Interviewer: What chemical problem does this site pose for an antibody?

Designer: It asks one surface to do two jobs. A helix offers Glu8, Arg11, Arg14, Lys15 and Arg19, mostly positive, while Ile18 and the nearby loop residues Trp21, Ile22 and Ile45 are greasy. A binder has to answer charge in one place and cover nonpolar surface in the other.

Interviewer: The target is a BON domain-containing protein from bacteria, and the starting binder is an antibody Fv. Here are both sequences, with residues numbered sequentially along each chain.
Target: MAGPIDLEVNRQVRKILIRHWIDLGRVLFRSVQGSVTVRGTLERIAGVSEPLTPTIVATIFFELKRAPDVRRLTVDLTNWKEEAGNWKRVEASDITPAAPPSTGVGGTYRIADSTP
Starting design, H: then L: VH: EVQLVESGGGLVQPGGSLRLSCAASGFTLGNHFIHWVRQAPGKGLEWVASILLRRGLTSYADSVKGRFTISADTSKNTAYLQMNSLRAEDTAVYYCARGGDPKSDSFGYFDYWGQGTLVTVSS VL: DIQMTQSPSSLSASVGDRVTITCRASQSIGNDLAWYQQKPGKAPKLLIYSASTLQSGVPSRFSGSRSGTDFTLTISSLQPEDFATYYCQQFDILTLVATFGQGTKVEIK

Computed backbone of the complex, before any changes:
Amino acid sequence: MAGPIDLEVNRQVRKILIRHWIDLGRVLFRSVQGSVTVRGTLERIAGVSEPLTPTIVATIFFELKRAPDVRRLTVDLTNWKEEAGNWKRVEASDITPAAPPSTGVGGTYRIADSTP
Amino acid sequence: EVQLVESGGGLVQPGGSLRLSCAASGFTLGNHFIHWVRQAPGKGLEWVASILLRRGLTSYADSVKGRFTISADTSKNTAYLQMNSLRAEDTAVYYCARGGDPKSDSFGYFDYWGQGTLVTVSS
Amino acid sequence: DIQMTQSPSSLSASVGDRVTITCRASQSIGNDLAWYQQKPGKAPKLLIYSASTLQSGVPSRFSGSRSGTDFTLTISSLQPEDFATYYCQQFDILTLVATFGQGTKVEIK
């Protein structure tokens, strides 16, 4: 069950993703007892001159792992995978049609709602 | 070097409209949260609205939702507050303020403020 | 919404006194709290951000601290120019809502 620690973890996760100009409408994250799950598609917003590279992706997840009160990080992205400690963008030819991601409940935060 | 200058305040009747401007210099406006904060005469600070243009993020205090619209124009490096259906309780000095750099570890503070512009809503 | 309860609402103190102002958040906000000084007729001025980080150009007699959801602004030796109203503020990145404390007016005897 989510608690007060998970609100602060979710704030830290969102700060990190904003700092790296991640499109929050395409990624889903949730913390439960400090266990963070990140799912969906990791892309930068339109108009960012520096695209995501393996180095930037590694930096993002390094920052997430070290954020206060984060105990575990599980990453299940459609467009990136980690192999032997290195991040690689998934090629179209490598894509197996994925089951829809399970929608988190509780502390899951996203920007898909565009209401002002 | 960083500067924010508000303009557009004045006297308006209840139910009227007014558009405030916040002209920024010394930084790229779209890369920071820009906030509107108001202060009624003799009262404390009240947050009104925020925008982070490059992310398409906007938010409003409950007291102004549906009546006020925050926006920005990158070509003029200027933020705006469109105020419609004005009420007497909207009478205040309106400040614009810059949020800290979103690329830093903390950006939820307001590091530079304009001088304020007075809005008076009175019959 | 996160409420910021600030105390006291006003105080009087002499030059040289140690002054303490407190602010309590209604829920955990981590270190995401700022302190401002406002003199009459002027815009607020940032003093402290991230609970305890002093803004550039602010005298070292100002300091901030946090214990849980309780935040403290301290002026170690009050100066005549410190007559002002002080506000705490938070901005919640999850909701994009900011709130201010109701303010503390500091009067010099």

Designer: Every structure and every binding effect we discuss is computed; none has been measured. Each mutant is compared with the best design so far and replaces it only if favored. At the start, H:Arg54 and H:Arg55 in CDR-H2 reach the target's Trp21 region. H:Asp105 forms a salt bridge with Arg19, and L:Asp92 forms one with Arg11. L:Ile93 and L:Leu94 cover the helix between them.

Interviewer: Take H:F107Q, in CDR-H3. What does it do?

Designer: It is disfavored by the calculation. H:Phe107 lies against the target's Lys15, whereas the glutamine mutant has no reliable modelled pose, so its contacts can't be read. A likely reason is that a polar side chain covers the carbon-rich part of lysine less well than a hydrophobic one.

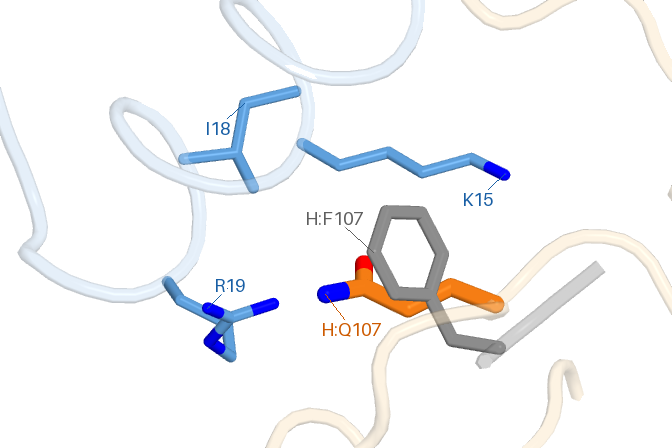
H:F107Q near the target's Lys15, Ile18 and Arg19, with the old side chain in gray, the new one in orange and target residues in blue. Throughout, dashed lines are the polar contacts of just the one model drawn; some don't hold up in repeat predictions, and the text doesn't count them.

Interviewer: Next door is H:G108E.

Designer: The calculation favors this one, and it becomes the best design so far. H:Gly108 has no steady contact with the target; H:Glu108 just grazes Lys15. Its negative charge probably suits this positive stretch of helix, even without a firm salt bridge. Nearby, H:Arg54 now also rests on Ile45, and H:Phe107 on Ile18.

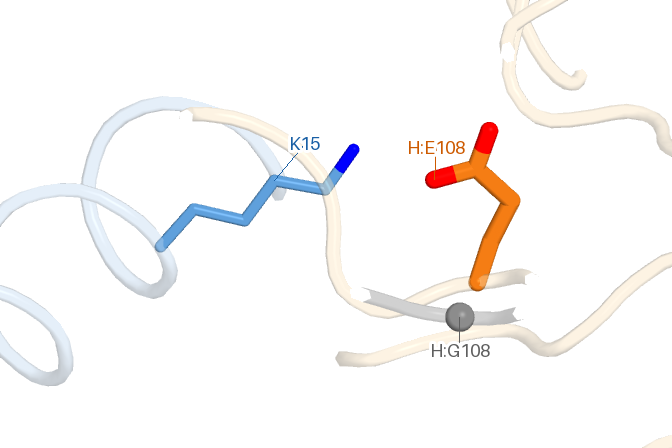
H:G108E beside the target's Lys15.

Interviewer: Then H:D105F, also in CDR-H3, which removes a charge.

Designer: The calculation is neutral here. The salt bridge from H:Asp105 to the target's Arg19 disappears, and H:Phe105 lies against Ile16 instead. The backbone of H:Lys103 gains a hydrogen bond to Arg19, while H:Arg54 loses its contact with Ile45. The new hydrophobic contact may roughly repay the lost charge pair.

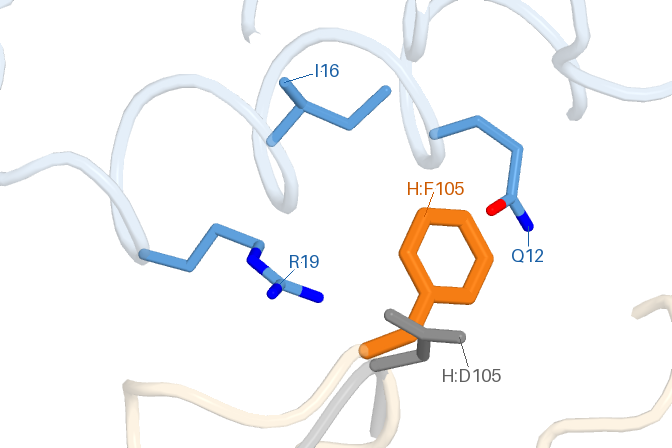
H:D105F with the target's Gln12, Ile16 and Arg19.

Interviewer: The following mutant carries two mutations in CDR-L3, L:D92L and L:L94D.

Designer: Together they are disfavored by the calculation. Beforehand, L:Asp92 pairs with the target's Arg11, and L:Leu94 covers Leu7, Asn10 and Arg11. The mutant has no dependable pose, so neither new side chain can be placed. Loss of the charge pair at 92 is a plausible cost, but this mutant can't separate the two mutations.

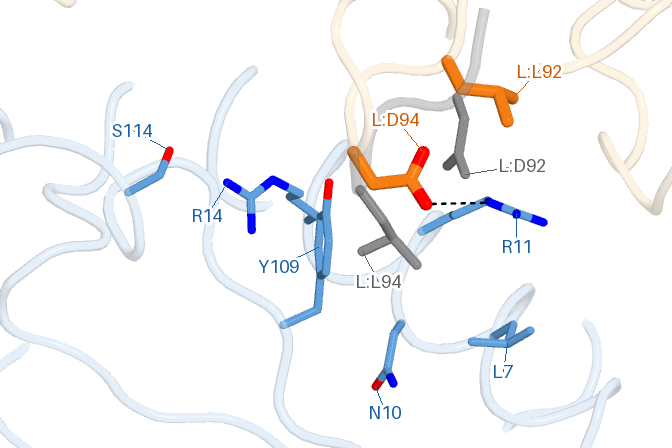
L:D92L and L:L94D near the target's Leu7, Asn10, Arg11 and Arg14.

Interviewer: What about H:N31W in CDR-H1?

Designer: It makes no real difference in the calculation. H:Asn31 only brushes the target's Trp21, while H:Trp31 lies against both Trp21 and Val48. H:Arg54 and H:Arg55 also gain hydrogen bonds, to the backbones of Ala46 and Leu17, though H:Arg54 gives up Ile45. The contacts look richer, and they don't explain why no benefit follows.

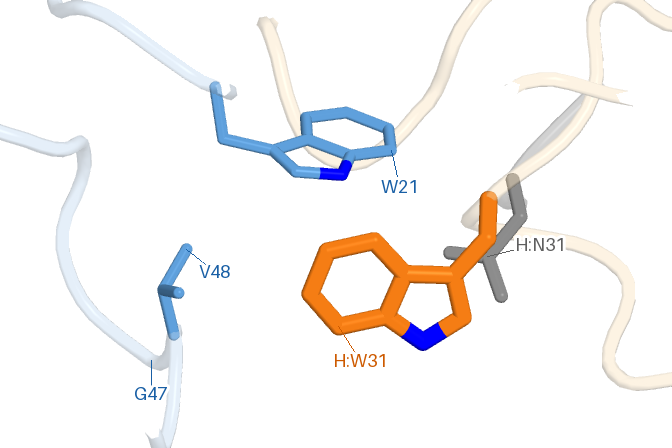
H:N31W with the target's Trp21, Gly47 and Val48.

Interviewer: Now another pair: H:L57F in CDR-H2 with L:D92W in CDR-L3.

Designer: This mutant is strongly disfavored by the calculation. H:Leu57 makes only slight contact with the target's Arg14, but L:Asp92 holds the salt bridge to Arg11. Tryptophan can't replace that negative charge, which may be part of the cost. Without a trustworthy pose for the mutant, the share due to H:L57F stays unknown.

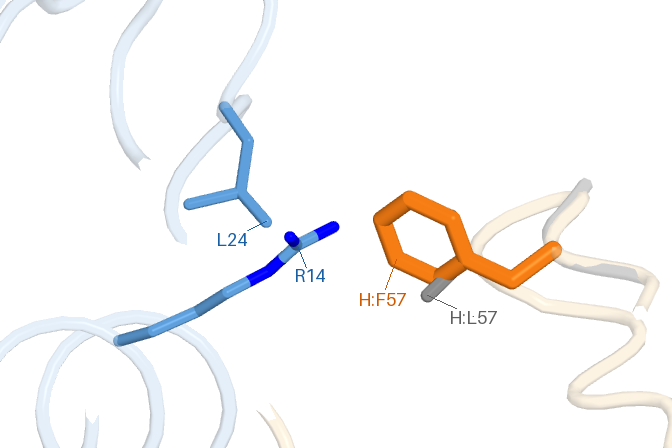
H:L57F, laid onto the earlier design's pose, near the target's Arg14 and Leu24.

Interviewer: H:R55G strips a whole side chain from CDR-H2. How does it fare?

Designer: It is strongly favored by the calculation and becomes the best design so far, together with H:G108E. That is striking, because H:Arg55 hydrogen-bonds to the backbones of the target's Ile18 and Ile22 and rests on Ile18 and Trp21. H:Gly55 merely skims Trp21 and Ile45. The likely reason is that a charged arginine pays a high price to sit in such a greasy pocket. H:Leu52 now covers Trp21, and the backbone of L:Ile29 gains a hydrogen bond to Glu8, although H:Arg54 loses its hydrogen bond to the backbone of Gly47.

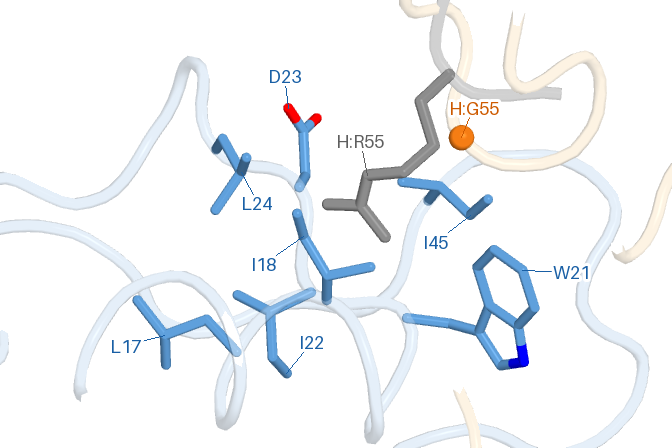
H:R55G among the target's Ile18, Trp21, Ile22 and Ile45.

Interviewer: And L:I29L, in CDR-L1?

Designer: The calculation scores it as about even. The backbone hydrogen bond from L:Ile29 to the target's Glu8 is gone, and L:Leu29 has only light contact with Glu8 and Arg11. The two side chains are alike in size and greasiness, which may be why so little changes.

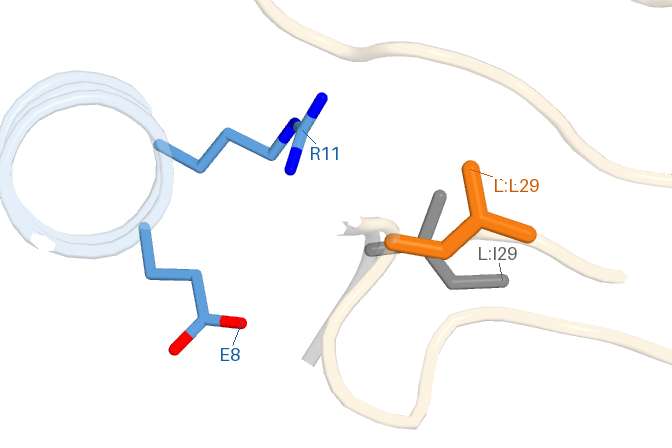
L:I29L near the target's Glu8 and Arg11.

Interviewer: One residue along, L:G30E puts a charge in CDR-L1.

Designer: It is strongly disfavored by the calculation. The backbone of L:Gly30 hydrogen-bonds to the target's Glu8. In the mutant that bond is lost, and L:Glu30 lies against Glu8, negative beside negative. Repulsion is the probable cause. The backbone hydrogen bond from L:Ile29 to Glu8 goes too.

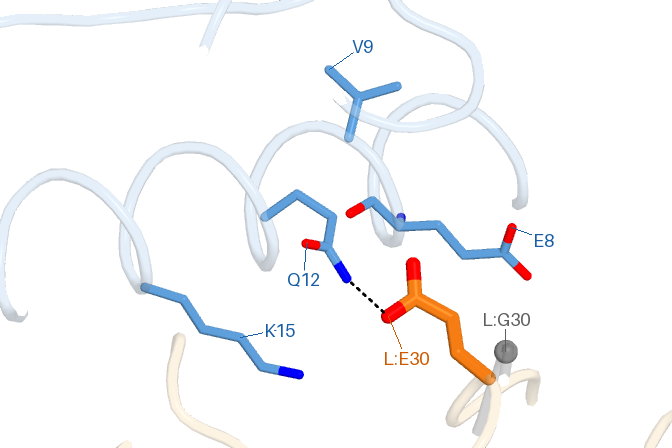
L:G30E with the target's Glu8, Val9, Gln12 and Lys15.

Interviewer: H:R54W places an aromatic ring in CDR-H2, near Trp21.

Designer: The calculation disfavors it. H:Arg54 already rests on the target's Trp21, and H:Trp54 covers both Trp21 and Ile45, so the local contact looks no poorer. The whole pose shifts, however, and the backbone hydrogen bond from L:Ile29 to Glu8 is lost. The contacts don't settle which of these changes matters.

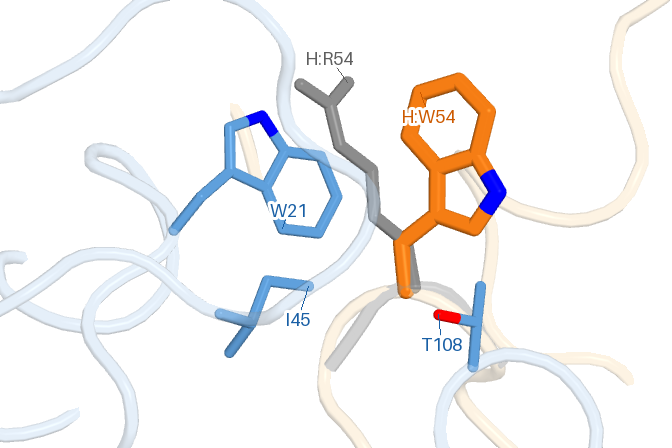
H:R54W, with the old binder laid onto the new pose, near the target's Trp21, Ile45 and Thr108.

Interviewer: L:D92F changes CDR-L3 position 92 on its own.

Designer: It is strongly disfavored by the calculation. With no other mutation present, the cost belongs to this position. L:Asp92 forms a salt bridge with the target's Arg11, and phenylalanine has no charge to offer in return, which probably accounts for much of the loss. The mutant's own pose is too uncertain to interpret.

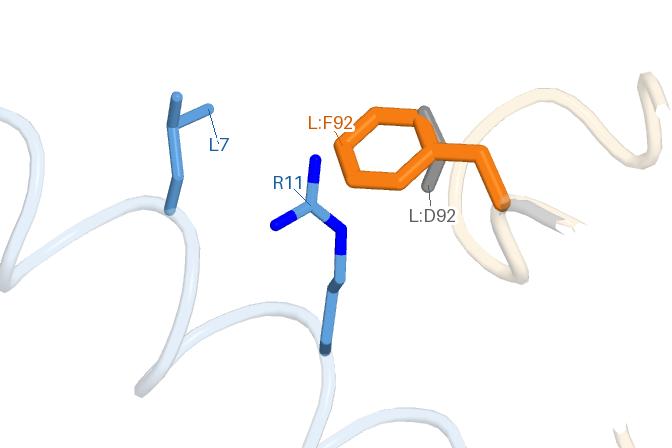
L:D92F, laid onto the earlier design's pose, near the target's Leu7 and Arg11.

Interviewer: The next mutant combines H:G55L in CDR-H2 with H:F107L in CDR-H3.

Designer: The pair is strongly favored by the calculation, and both mutations join the best design so far. H:Leu55 covers the target's Ile18 and Trp21, where H:Gly55 offers almost nothing. H:Leu107 touches Lys15 and Ile18 more lightly than H:Phe107 does. H:Asn31 now rests on Trp21, and H:Arg54 reaches Val48 and hydrogen-bonds to Ser49, while the backbone bond from L:Ile29 to Glu8 drops out. An uncharged, greasy side chain at 55 fits its surroundings, but the benefit can't be divided between the two mutations.

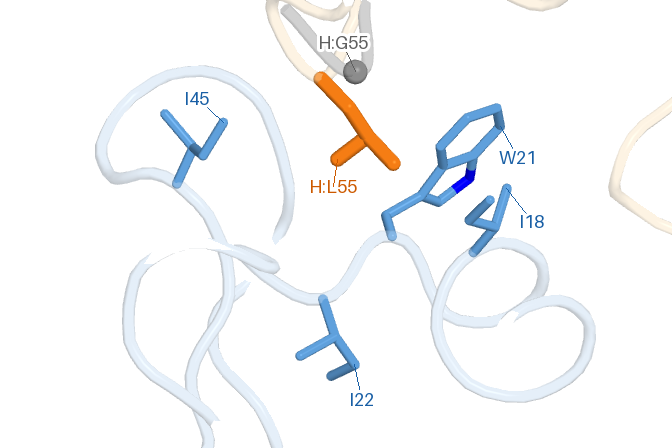
H:G55L with the target's Ile18, Trp21, Ile22 and Ile45.

Interviewer: Then H:N31E in CDR-H1 together with H:L55S in CDR-H2.

Designer: They are disfavored by the calculation. H:Glu31 still lies against the target's Trp21, as H:Asn31 does. H:Ser55 only glances off Ile18, Trp21 and Ile45, and H:Arg54 trades Val48 and Ser49 for Ile45. Serine is smaller and more polar than leucine, a likely handicap here, though H:N31E may contribute.

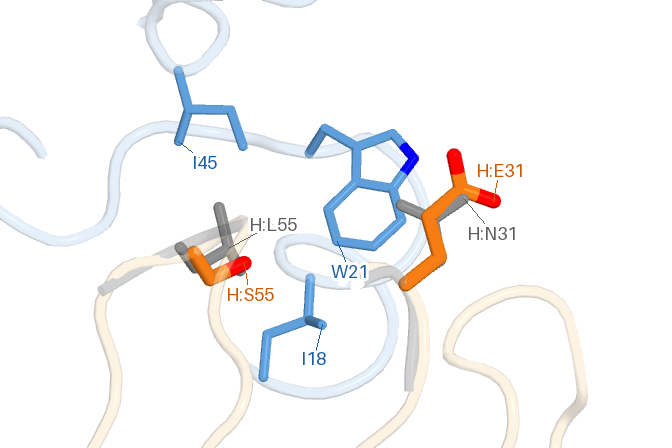
H:N31E and H:L55S, with the old binder laid onto the new pose, near the target's Ile18, Trp21 and Ile45.

Interviewer: How about H:D105P in CDR-H3 with L:D32N in CDR-L1?

Designer: The calculation disfavors this pair as well. H:Asp105 loses its salt bridge to the target's Arg19, and H:Pro105 has only faint contact there. L:Asp32 gives up a salt bridge with Lys15, which L:Asn32 replaces with a hydrogen bond. H:Glu108 gains a salt bridge to Lys15, evidently not enough to compensate. Removing two negative charges facing a positive helix probably hurts, but the shares can't be separated.

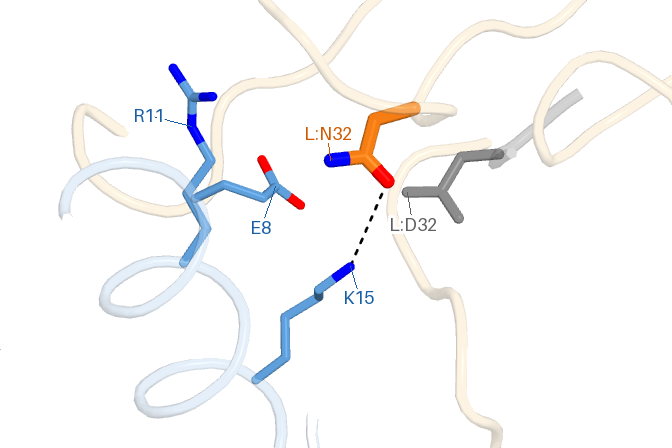
L:D32N with the target's Glu8, Arg11 and Lys15.

Interviewer: And L:D92K, which reverses the charge in CDR-L3?

Designer: It is strongly disfavored by the calculation. L:Asp92 attracts the target's Arg11; a lysine there would bring positive charge towards positive. That is the likely reason, although the mutant has no pose firm enough to show it.

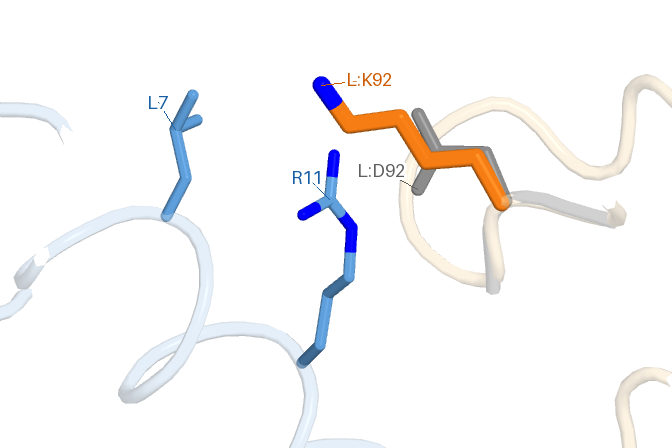
L:D92K, laid onto the earlier design's pose, near the target's Leu7 and Arg11.

Interviewer: Which design stands as the overall best?

Designer: The one carrying H:R55L, H:F107L and H:G108E, strongly favored over the start by the calculation, with a confidently modelled interface.
Final design, H: then L: VH: EVQLVESGGGLVQPGGSLRLSCAASGFTLGNHFIHWVRQAPGKGLEWVASILLRLGLTSYADSVKGRFTISADTSKNTAYLQMNSLRAEDTAVYYCARGGDPKSDSLEYFDYWGQGTLVTVSS VL: DIQMTQSPSSLSASVGDRVTITCRASQSIGNDLAWYQQKPGKAPKLLIYSASTLQSGVPSRFSGSRSGTDFTLTISSLQPEDFATYYCQQFDILTLVATFGQGTKVEIK

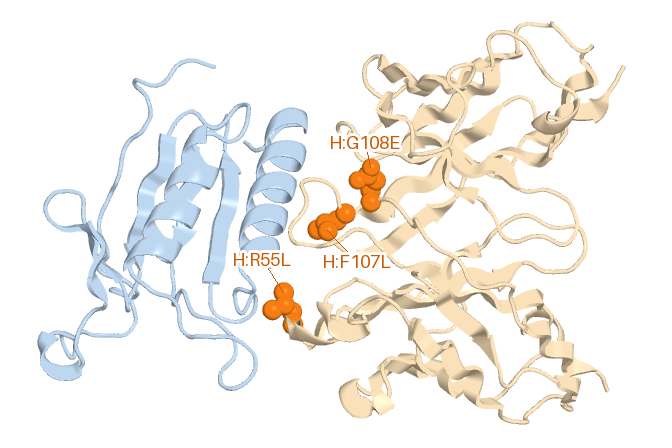
The whole final complex, with the target in pale blue, the binder in pale orange and the side chains that differ from the start as orange spheres.

Interviewer: So what does this target want from a binder?

Designer: The predictions favor negative charge facing the helix and greasy, uncharged contact around Ile18 and Trp21. The clearest demand is aspartate at L:92, opposite Arg11: phenylalanine and lysine alone are each strongly disfavored, and both pairs that replace it also lose. At H:55, arginine is best avoided. Glycine is better, and leucine looks better still, though it arrives alongside H:F107L; serine falls back in a pair.

At H:107, a hydrophobic residue seems preferable to glutamine, and glutamate at H:108 helps. L:Gly30 should stay small and uncharged beside Glu8. H:Arg54 is worth keeping over tryptophan, for reasons the contacts leave open. H:Asp105 is more flexible, since phenylalanine is neutral there, and L:29 accepts isoleucine or leucine. L:Ile93 and L:Leu94 cover the helix in the final model, but 93 is never varied and 94 changes only in a pair, so their importance remains an inference.